# Side-chain swaps in a minibinder for a GntR family regulator

The starting design is a 90-residue minibinder that lays two helices across a largely helical surface of its target, a GntR family transcriptional regulator from Gammaproteobacteria.

Target sequence: MTLKTKLELARVKMIRYRILKVLDAGRPYPVGDGLLVEVLVDADLNVTQHEIRKALQYLADKGYLALSQPDSAAHWEARLLPQGVDYLENPSHDDPGITRPVEL

Starting design: EEEEEELLERAERLMRRVARYLKRMVRGRRNMSLRELIQIFIIVFRIIMVELGIDDDDPERRDSIRAKFLRLSREIFRIAEEAREEREDE

Backbone model:
Amino acid sequence: MTLKTKLELARVKMIRYRILKVLDAGRPYPVGDGLLVEVLVDADLNVTQHEIRKALQYLADKGYLALSQPDSAAHWEARLLPQGVDYLENPSHDDPGITRPVEL
Amino acid sequence: EEEEEELLERAERLMRRVARYLKRMVRGRRNMSLRELIQIFIIVFRIIMVELGIDDDDPERRDSIRAKFLRLSREIFRIAEEAREEREDE
């Protein structure tokens, strides 16, 4: 695996984590994918709506969040599920598809 | 200090991005009730607090940044009200 591929995987896993953190801040309400894009672009210049939607689908498939209107060209909405809350509240829980930031 | 200035610049940048997002939502035909506007404001406020890390660090710095952030958040609320008024005019 090349260094470039390792860095891209790490970036994808960090995006997944940041999505969970944003959804946690918005509980108990769903958060739109448009807002997720705006927040994450501030932290990462390369984040696109397509990448956000791929991460949302991955996290939904793992049971961390629920999606509404996943096939619509309109807005997607995501809401954190209890498994996602438990993951965030238990930092010793490890998931190989998600990378927690080193920072506090 | 420099760290505090960077946090404020990031907060202002994020607030401007969110304001543009809110305007697009209203212009995108969504019928926004007052309840929905309040929900979005609460979500945005919480997200900005989390992204800035205000919850867990130096209490004195946290309170100073919070006071400045609350002033900026009035602009988000005003923009949300303006977006609602623009839709009513159309």
């Amino acid at each position: 695996m090349t260094l470039k591929t390792k860095l891209e995987l790490a970036r994808v896993k960090m995006i997944r984590y940041r999505i969970l953190k944003v959804l946690d801040a918005g509980r108990p309400y769903p958060v739109g994918d448009g807002l997720l894009v705006e927040v994450l672009v501030d932290a990462d210049l390369n984040v696109t709506q397509h990448e956000i939607r791929k991460a949302l689908q991955y996290l939904a498939d793992k049971g961390y969040l629920a999606l509404s209107q996943p096939d619509s060209a309109a807005h997607w909405e995501a809401r954190l599920l209890p498994q996602g809350v438990d993951y965030l509240e238990n930092p010793s829980h490890d998931d190989p598809g998600i990378t927690r930031p080193v920072e506090l | 200090e420099e760290e505090e200035e960077e946090l404020l610049e990031r907060a202002e940048r994020l607030m401007r991005r969110v304001a543009r997002y809110l305007k697009r939502m209203v212009r995108g035909r969504r019928n926004m009730s007052l309840r929905e506007l309040i929900q979005i404001f609460i979500i945005v406020f919480r997200i900005i607090m989390v992204e800035l890390g205000i919850d867990d660090d130096d209490p004195e710095r946290r309170d100073s940044i919070r006071a400045k952030f609350l002033r900026l958040s009035r602009e988000i609320f005003r923009i949300a009200e303006e977006a609602r008024e623009e839709r009513e005019d159309e």

The binder's first helix follows the target from Gly34 to Asp42, combining nonpolar contacts with arginine salt bridges. Its second helix covers target Val22, Ala25 and the loop around Tyr29, and also reaches Leu35 and Val39.

All structures and binding effects here are predicted, not measured. Each candidate carries swaps in the binder and is compared with the template, the best design so far.

## Candidate 1: Tyr21 to Phe

Tyr21 to Phe is predicted to impair binding. The first-helix tyrosine rests against target Gly34, Leu35 and Glu38. Phenylalanine keeps the ring, so the hydroxyl may matter, but the variant's placement is too uncertain to show how.

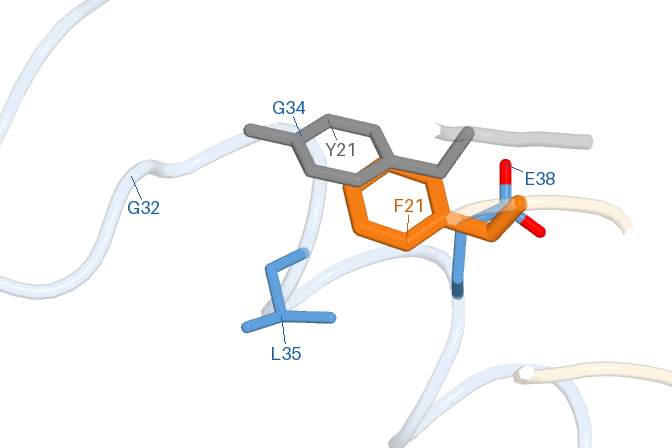
Tyr21 to Phe, overlaid on the template's pose near target Gly34, Leu35 and Glu38, with the old side chain gray, the new one orange and target residues blue. Only one of the repeated predictions is pictured each time, with dashes for its possible hydrogen bonds; the description keeps to bonds found in a majority of the models.

## Candidate 2: Arg46 to Asn

Arg46 to Asn scores below the template. From the second helix, arginine hydrogen-bonds to the target backbone at Ala25 and Arg27. Asparagine may be too short to do the same, and no reliable complex emerges.

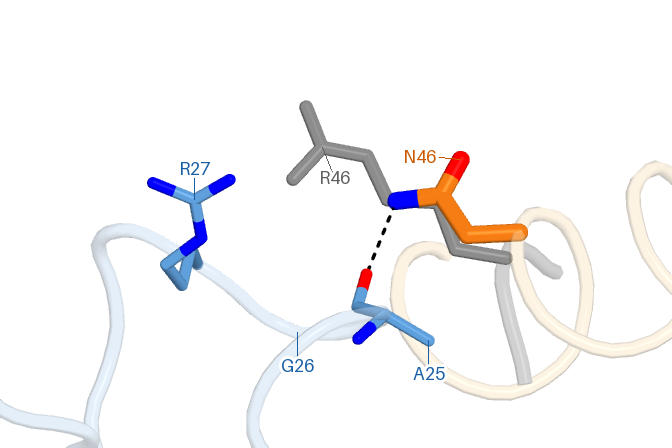
Arg46 to Asn beside target Ala25, Gly26 and Arg27.

## Candidate 3: Arg17 to Ile

Changing Arg17 to Ile is expected to hurt. This first-helix arginine touches target Val41 and holds Glu38 through both a salt bridge and a backbone hydrogen bond. Isoleucine's side chain can make neither bond, and the binder's position becomes uncertain.

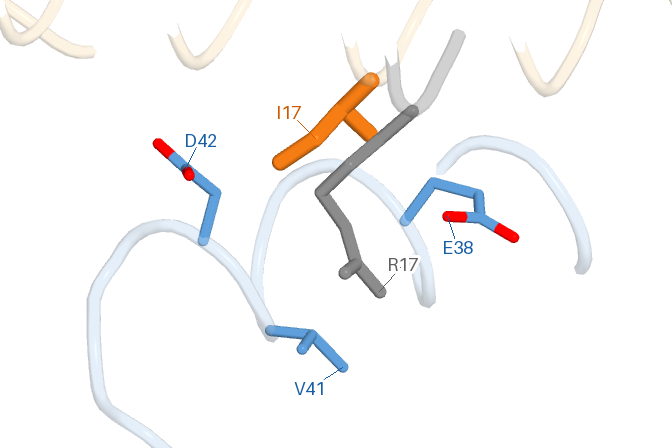
Arg17 to Ile near target Glu38, Val41 and Asp42.

## Candidate 4: Val44 to Asn

With Val44 changed to Asn, the design is expected to be a weaker binder. The second-helix valine meets target Leu35, a nonpolar neighbor that probably suits an amide poorly. The variant cannot be placed with confidence.

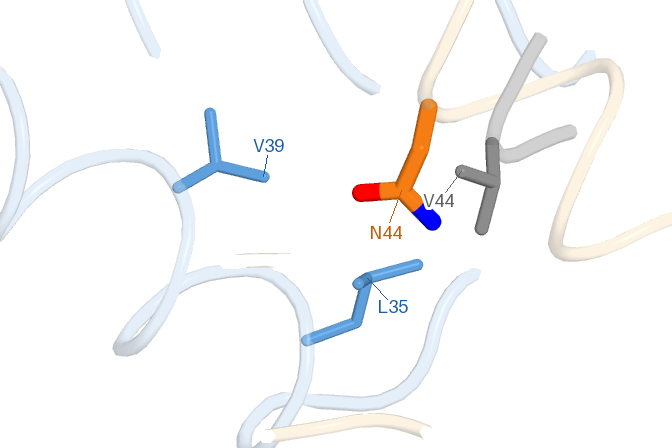
Val44 to Asn, overlaid on the template's pose near target Leu35 and Val39.

## Candidate 5: Glu51 to Met

Glu51 to Met is predicted to boost binding greatly. The second-helix glutamate forms a salt bridge with target Arg18 while lying against Val39. Methionine keeps only the Val39 contact, suggesting that a flexible nonpolar chain is worth more here than the charge pair. This becomes the template.

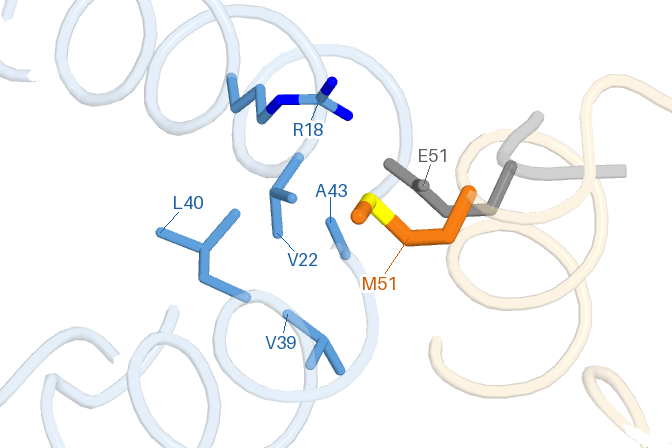
Glu51 to Met among target Arg18, Val22, Val39 and Ala43.

## Candidate 6: Leu14 to Phe

Leu14 to Phe scores far below the new template. Leucine fits against target Val39 and Asp42 from the first helix. A rigid ring may crowd that spot, though there is no dependable model to confirm it.

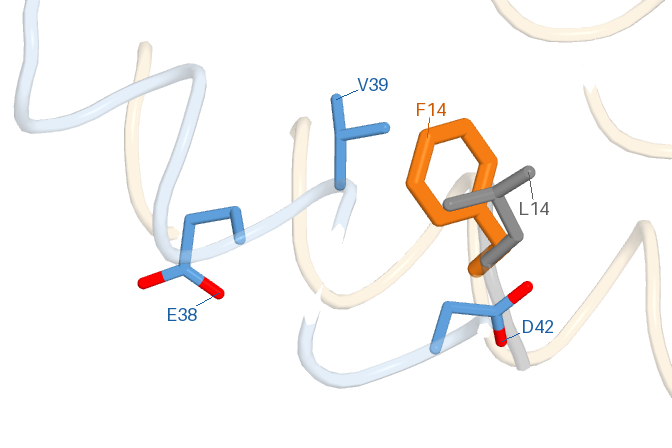
Leu14 to Phe near target Glu38, Val39 and Asp42.

## Candidate 7: Val44 to Met

Val44 to Met leaves predicted binding about unchanged. Valine only grazes target Leu35 in this template, as does methionine. Elsewhere, binder Met51 gains target Val22, while binder Val18 loses Leu35 and binder Arg29 loses its salt bridge to Asp71. Position 44 seems to tolerate extra length better than polarity. The template keeps valine.

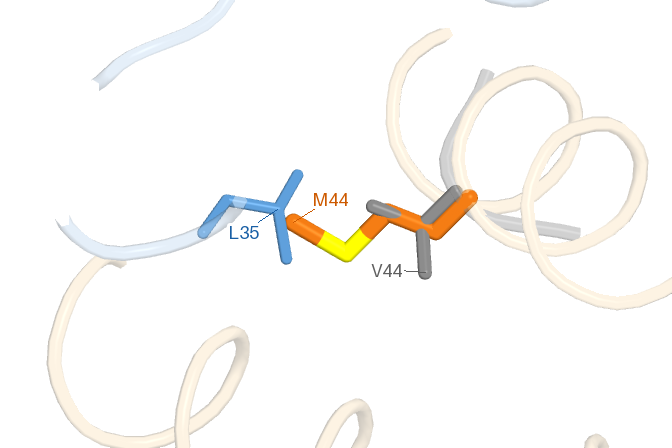
Val44 to Met beside target Leu35.

## Candidate 8: Tyr21 to His, Ile43 to Leu, Ile47 to Pro

Together, these swaps are predicted to impair binding severely. They alter the tyrosine over target Gly34 and Leu35, and the isoleucines covering Gly26 and Tyr29 (Ile43) and Val22 and Val39 (Ile47). Proline could disrupt the second helix, but the placement is unreliable and no single swap can be blamed.

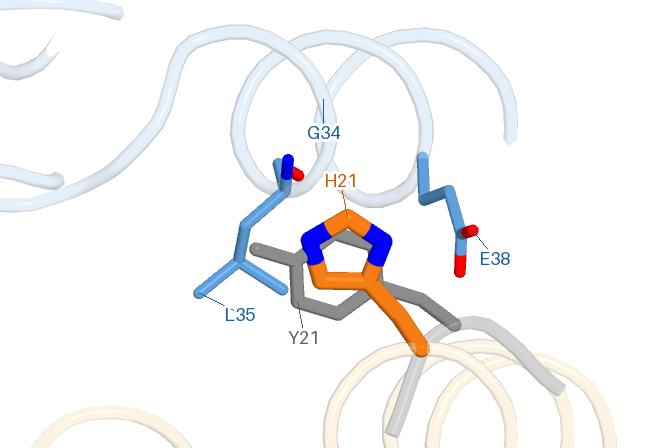
Tyr21 to His near target Gly34, Leu35 and Glu38.

## Candidate 9: Leu14 to Arg, Arg29 to Pro, Ile43 to Val

This combination is expected to hurt. Binder Arg14 gains a salt bridge to target Asp42 but gives up leucine's contact with Val39. Proline in the binder's loop removes the bridge to Asp71, while Val43 still meets Gly26 and Tyr29. Binder Arg17 also loses its Glu38 bridge, and Met51 leaves Val39. The new charge pair apparently cannot offset these losses.

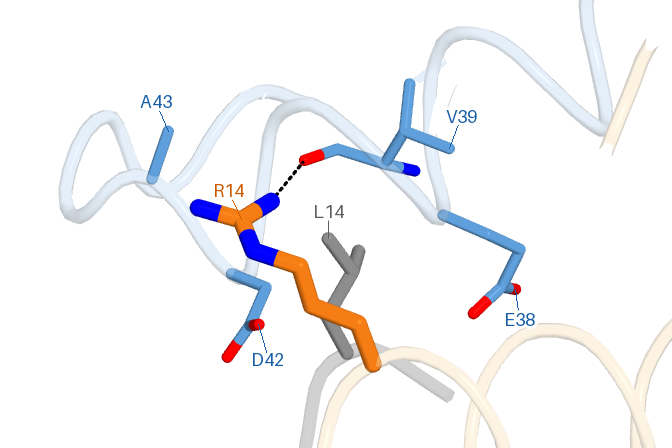
Leu14 to Arg near target Val39 and Asp42.

## Candidate 10: Arg10 to His

Arg10 to His scores about level with the template. This first-helix arginine only brushes target Asp42, whereas histidine hydrogen-bonds to it. Binder Arg29 meanwhile loses its Asp71 bridge, so the effects may cancel. Arginine stays.

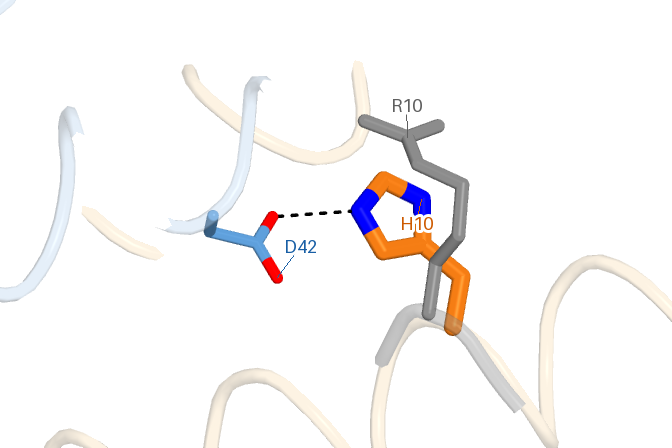
Arg10 to His beside target Asp42.

## Candidate 11: Arg10 to Phe, Ile47 to Leu

The pair is predicted to diminish binding sharply. Phenylalanine offers no polar partner for target Asp42, and leucine shifts the branching of the side chain that covers Val22 and Val39. Either could be responsible, and the modelled complex is too uncertain to say.

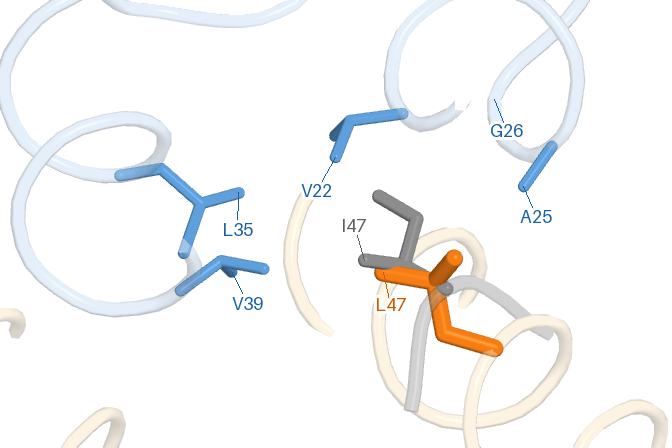
Ile47 to Leu near target Val22, Ala25, Gly26 and Val39.

## Candidate 12: Val18 to Met, Tyr21 to Lys

This candidate is expected to be a much weaker binder. Both original residues touch target Leu35 from the first helix. Trading a ring for a charge while lengthening its neighbor may spoil that shared patch, although no clear binding arrangement emerges.

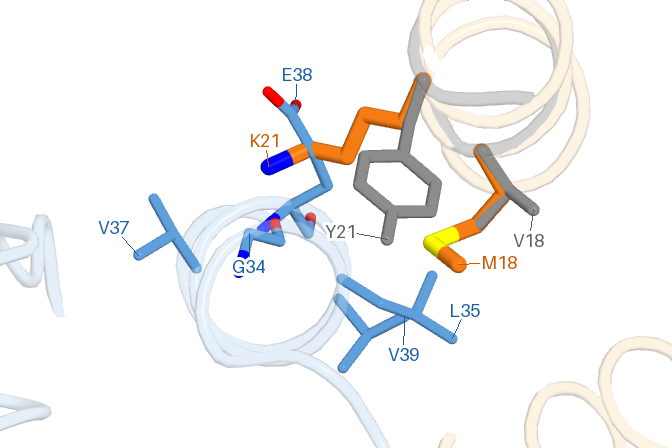
Tyr21 to Lys and Val18 to Met, overlaid on the template's pose near target Gly34, Leu35 and Glu38.

## Candidate 13: Arg17 to Lys

Arg17 to Lys is predicted to diminish binding. Lysine only skims target Glu38, Val41 and Asp42, without arginine's salt bridge or backbone hydrogen bond. Charge alone seems insufficient, and arginine's reach and broad hydrogen-bonding tip probably matter too.

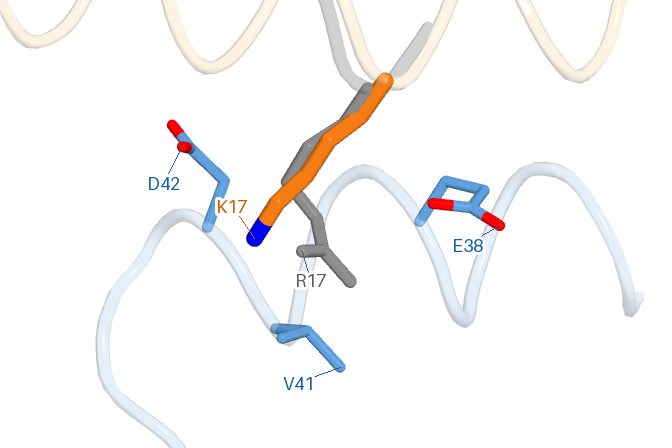
Arg17 to Lys near target Glu38, Val41 and Asp42.

## Candidate 14: Met51 to Phe

Met51 to Phe scores far below the template. The ring keeps target Val39 and adds Ala43, but binder Arg46 no longer rests on Ala25, and binder Val50 loses Lys21. Its rigid bulk may push the second helix out of position.

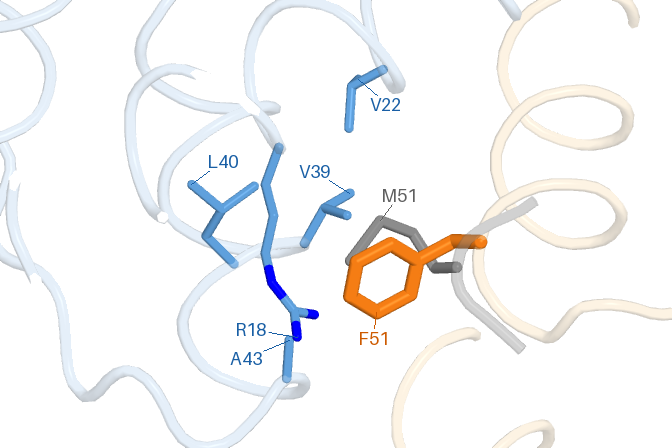
Met51 to Phe among target Arg18, Val22, Val39 and Ala43.

## Candidate 15: Ile43 to Ala, Ala83 to Val

These two swaps are predicted to improve binding. Binder Ala43 keeps target Gly26 but loses Tyr29, while position 83, in the third helix, makes no steady target contact before or after. Binder Ile47 gains Gly26 and Arg10 gains Asp42, although Tyr21 leaves Glu38 and Arg29 loses its Asp71 bridge. The smaller residue may let the second helix settle closer, but neither swap is tested alone. Both enter the template.

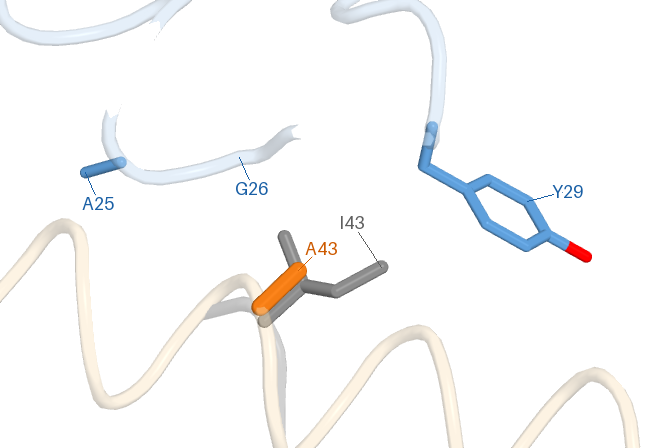
Ile43 to Ala near target Ala25, Gly26 and Tyr29.

## Candidate 16: Val18 to Ile, Met25 to Leu, Val50 to Phe

This trio is expected to help. Binder Ile18 adds target Val39 to its Leu35 contact, and Phe50, on the second helix, adds Val22 to Lys21 and Ala25. Binder position 25, on the first helix, has no steady target contact either way. Elsewhere, binder Arg29 regains Asp71 and Ile42 meets Tyr29, while Arg46 lets go of Ala25 and Arg10 loses a contact with Asp42. Wider nonpolar coverage plausibly explains the joint gain, and all three swaps carry forward.

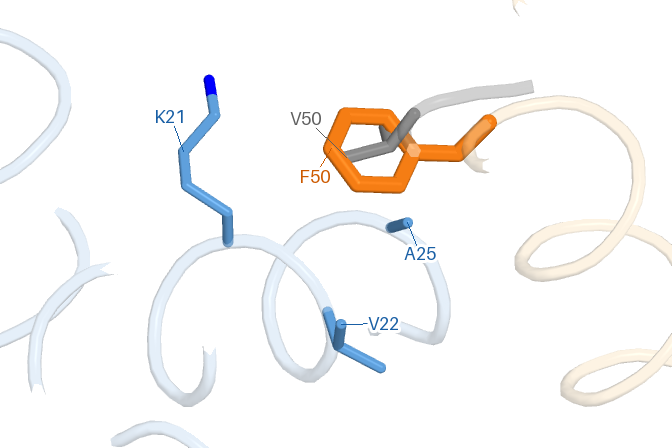
Val50 to Phe near target Lys21, Val22 and Ala25.

## Candidate 17: Arg17 to Tyr, Met51 to Asn

This pair is predicted to impair binding heavily. Binder Tyr17 touches target Glu38 but loses the salt bridge, along with Val41 and Asp42. Asn51 stays against Val39 and hydrogen-bonds to target Arg18 and Asp42. Binder Leu14 and Ile18 both leave Val39, and Arg24 loses its Glu38 bridge. The added hydrogen bonds seem a poor exchange for a loosened first helix.

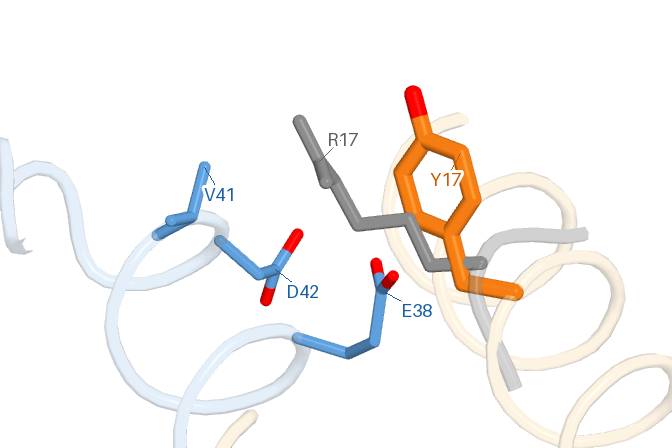
Arg17 to Tyr near target Glu38, Val41 and Asp42.

## Candidate 18: Ile42 to Leu, Ile47 to Asp

These swaps yield what is expected to be a far weaker binder, with no trustworthy placement. Binder Ile42 meets target Tyr29, and Ile47 now sits among Val22, Ala25, Gly26 and Val31. Burying aspartate's charge there is probably costly, though the leucine may also contribute.

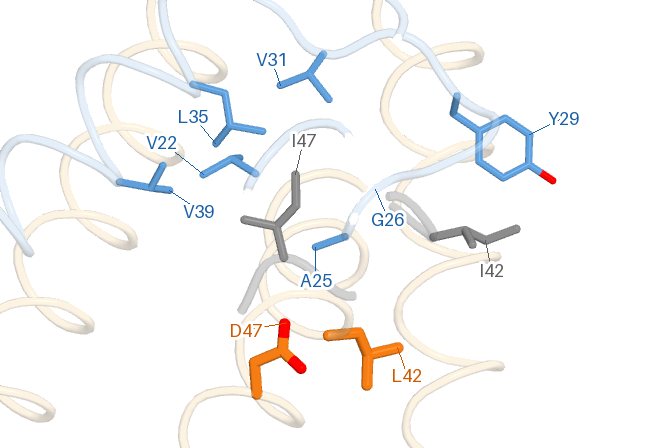
Ile47 to Asp and Ile42 to Leu, overlaid on the template's pose near target Val22, Ala25, Tyr29 and Val31.

## Candidate 19: Ile18 to Lys, Arg24 to Met, Phe50 to Leu

The combination scores far below the template. It puts a charge where isoleucine meets target Leu35 and Val39, removes a salt bridge to Glu38, and shrinks the side chain covering Lys21, Val22 and Ala25. Each change could hurt, and the uncertain complex does not separate them.

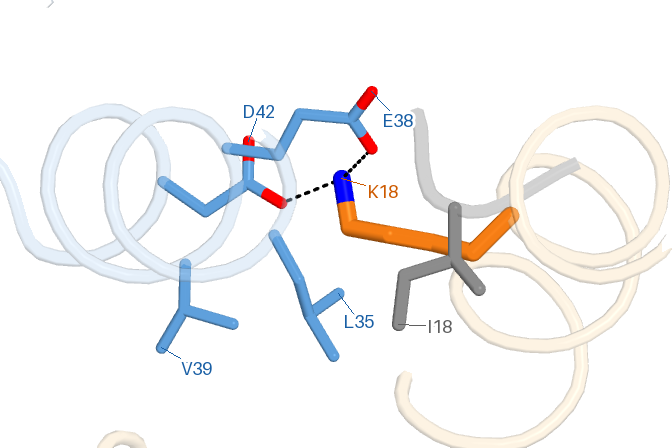
Ile18 to Lys near target Leu35, Glu38 and Val39.

## The final design

Candidate 16 is the best overall, with a confidently modelled interface and predicted binding far above the start. It carries Val18 to Ile, Met25 to Leu, Ile43 to Ala, Val50 to Phe, Glu51 to Met and Ala83 to Val.

Final design: EEEEEELLERAERLMRRIARYLKRLVRGRRNMSLRELIQIFIAVFRIIMFMLGIDDDDPERRDSIRAKFLRLSREIFRIAEEVREEREDE

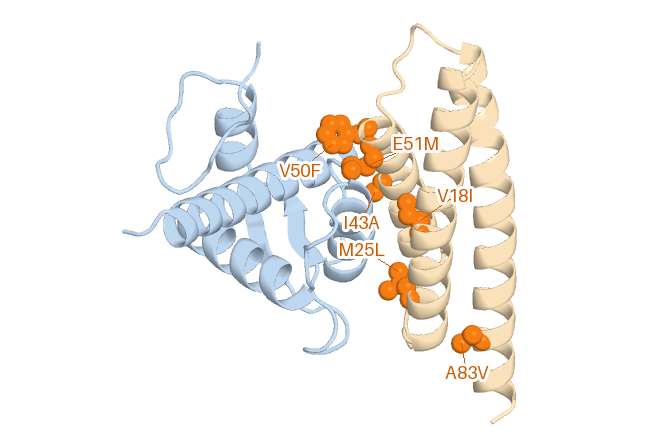
The final complex, with the target pale blue, the binder pale orange and side chains that differ from the start as orange spheres.

## What this target wants

The predictions favor a closely fitted nonpolar center. Binder Leu14, Ile18 and Met51 gather around target Val39, while Tyr21 covers Gly34 and Leu35. Binder Ile47 and Phe50 cover target Val22 and Ala25, with a small residue at 43 beside Tyr29. The support for Ile18, Ala43 and Phe50 comes only from combined swaps.

Around this center, the models favor arginine at binder position 17 to pair with target Glu38, and at 46 to reach the backbone of Arg27. Binder Arg24 and Arg29 add salt bridges, and position 10 accepts histidine as well as arginine.

The predictions argue against phenylalanine at binder positions 14, 21 or 51, asparagine at 44 or 46, and replacing Arg17, even with lysine. Combined swaps also caution against proline at 47 and charge at 18 or 47. At position 51, they favor flexible nonpolar packing even at the cost of a salt bridge.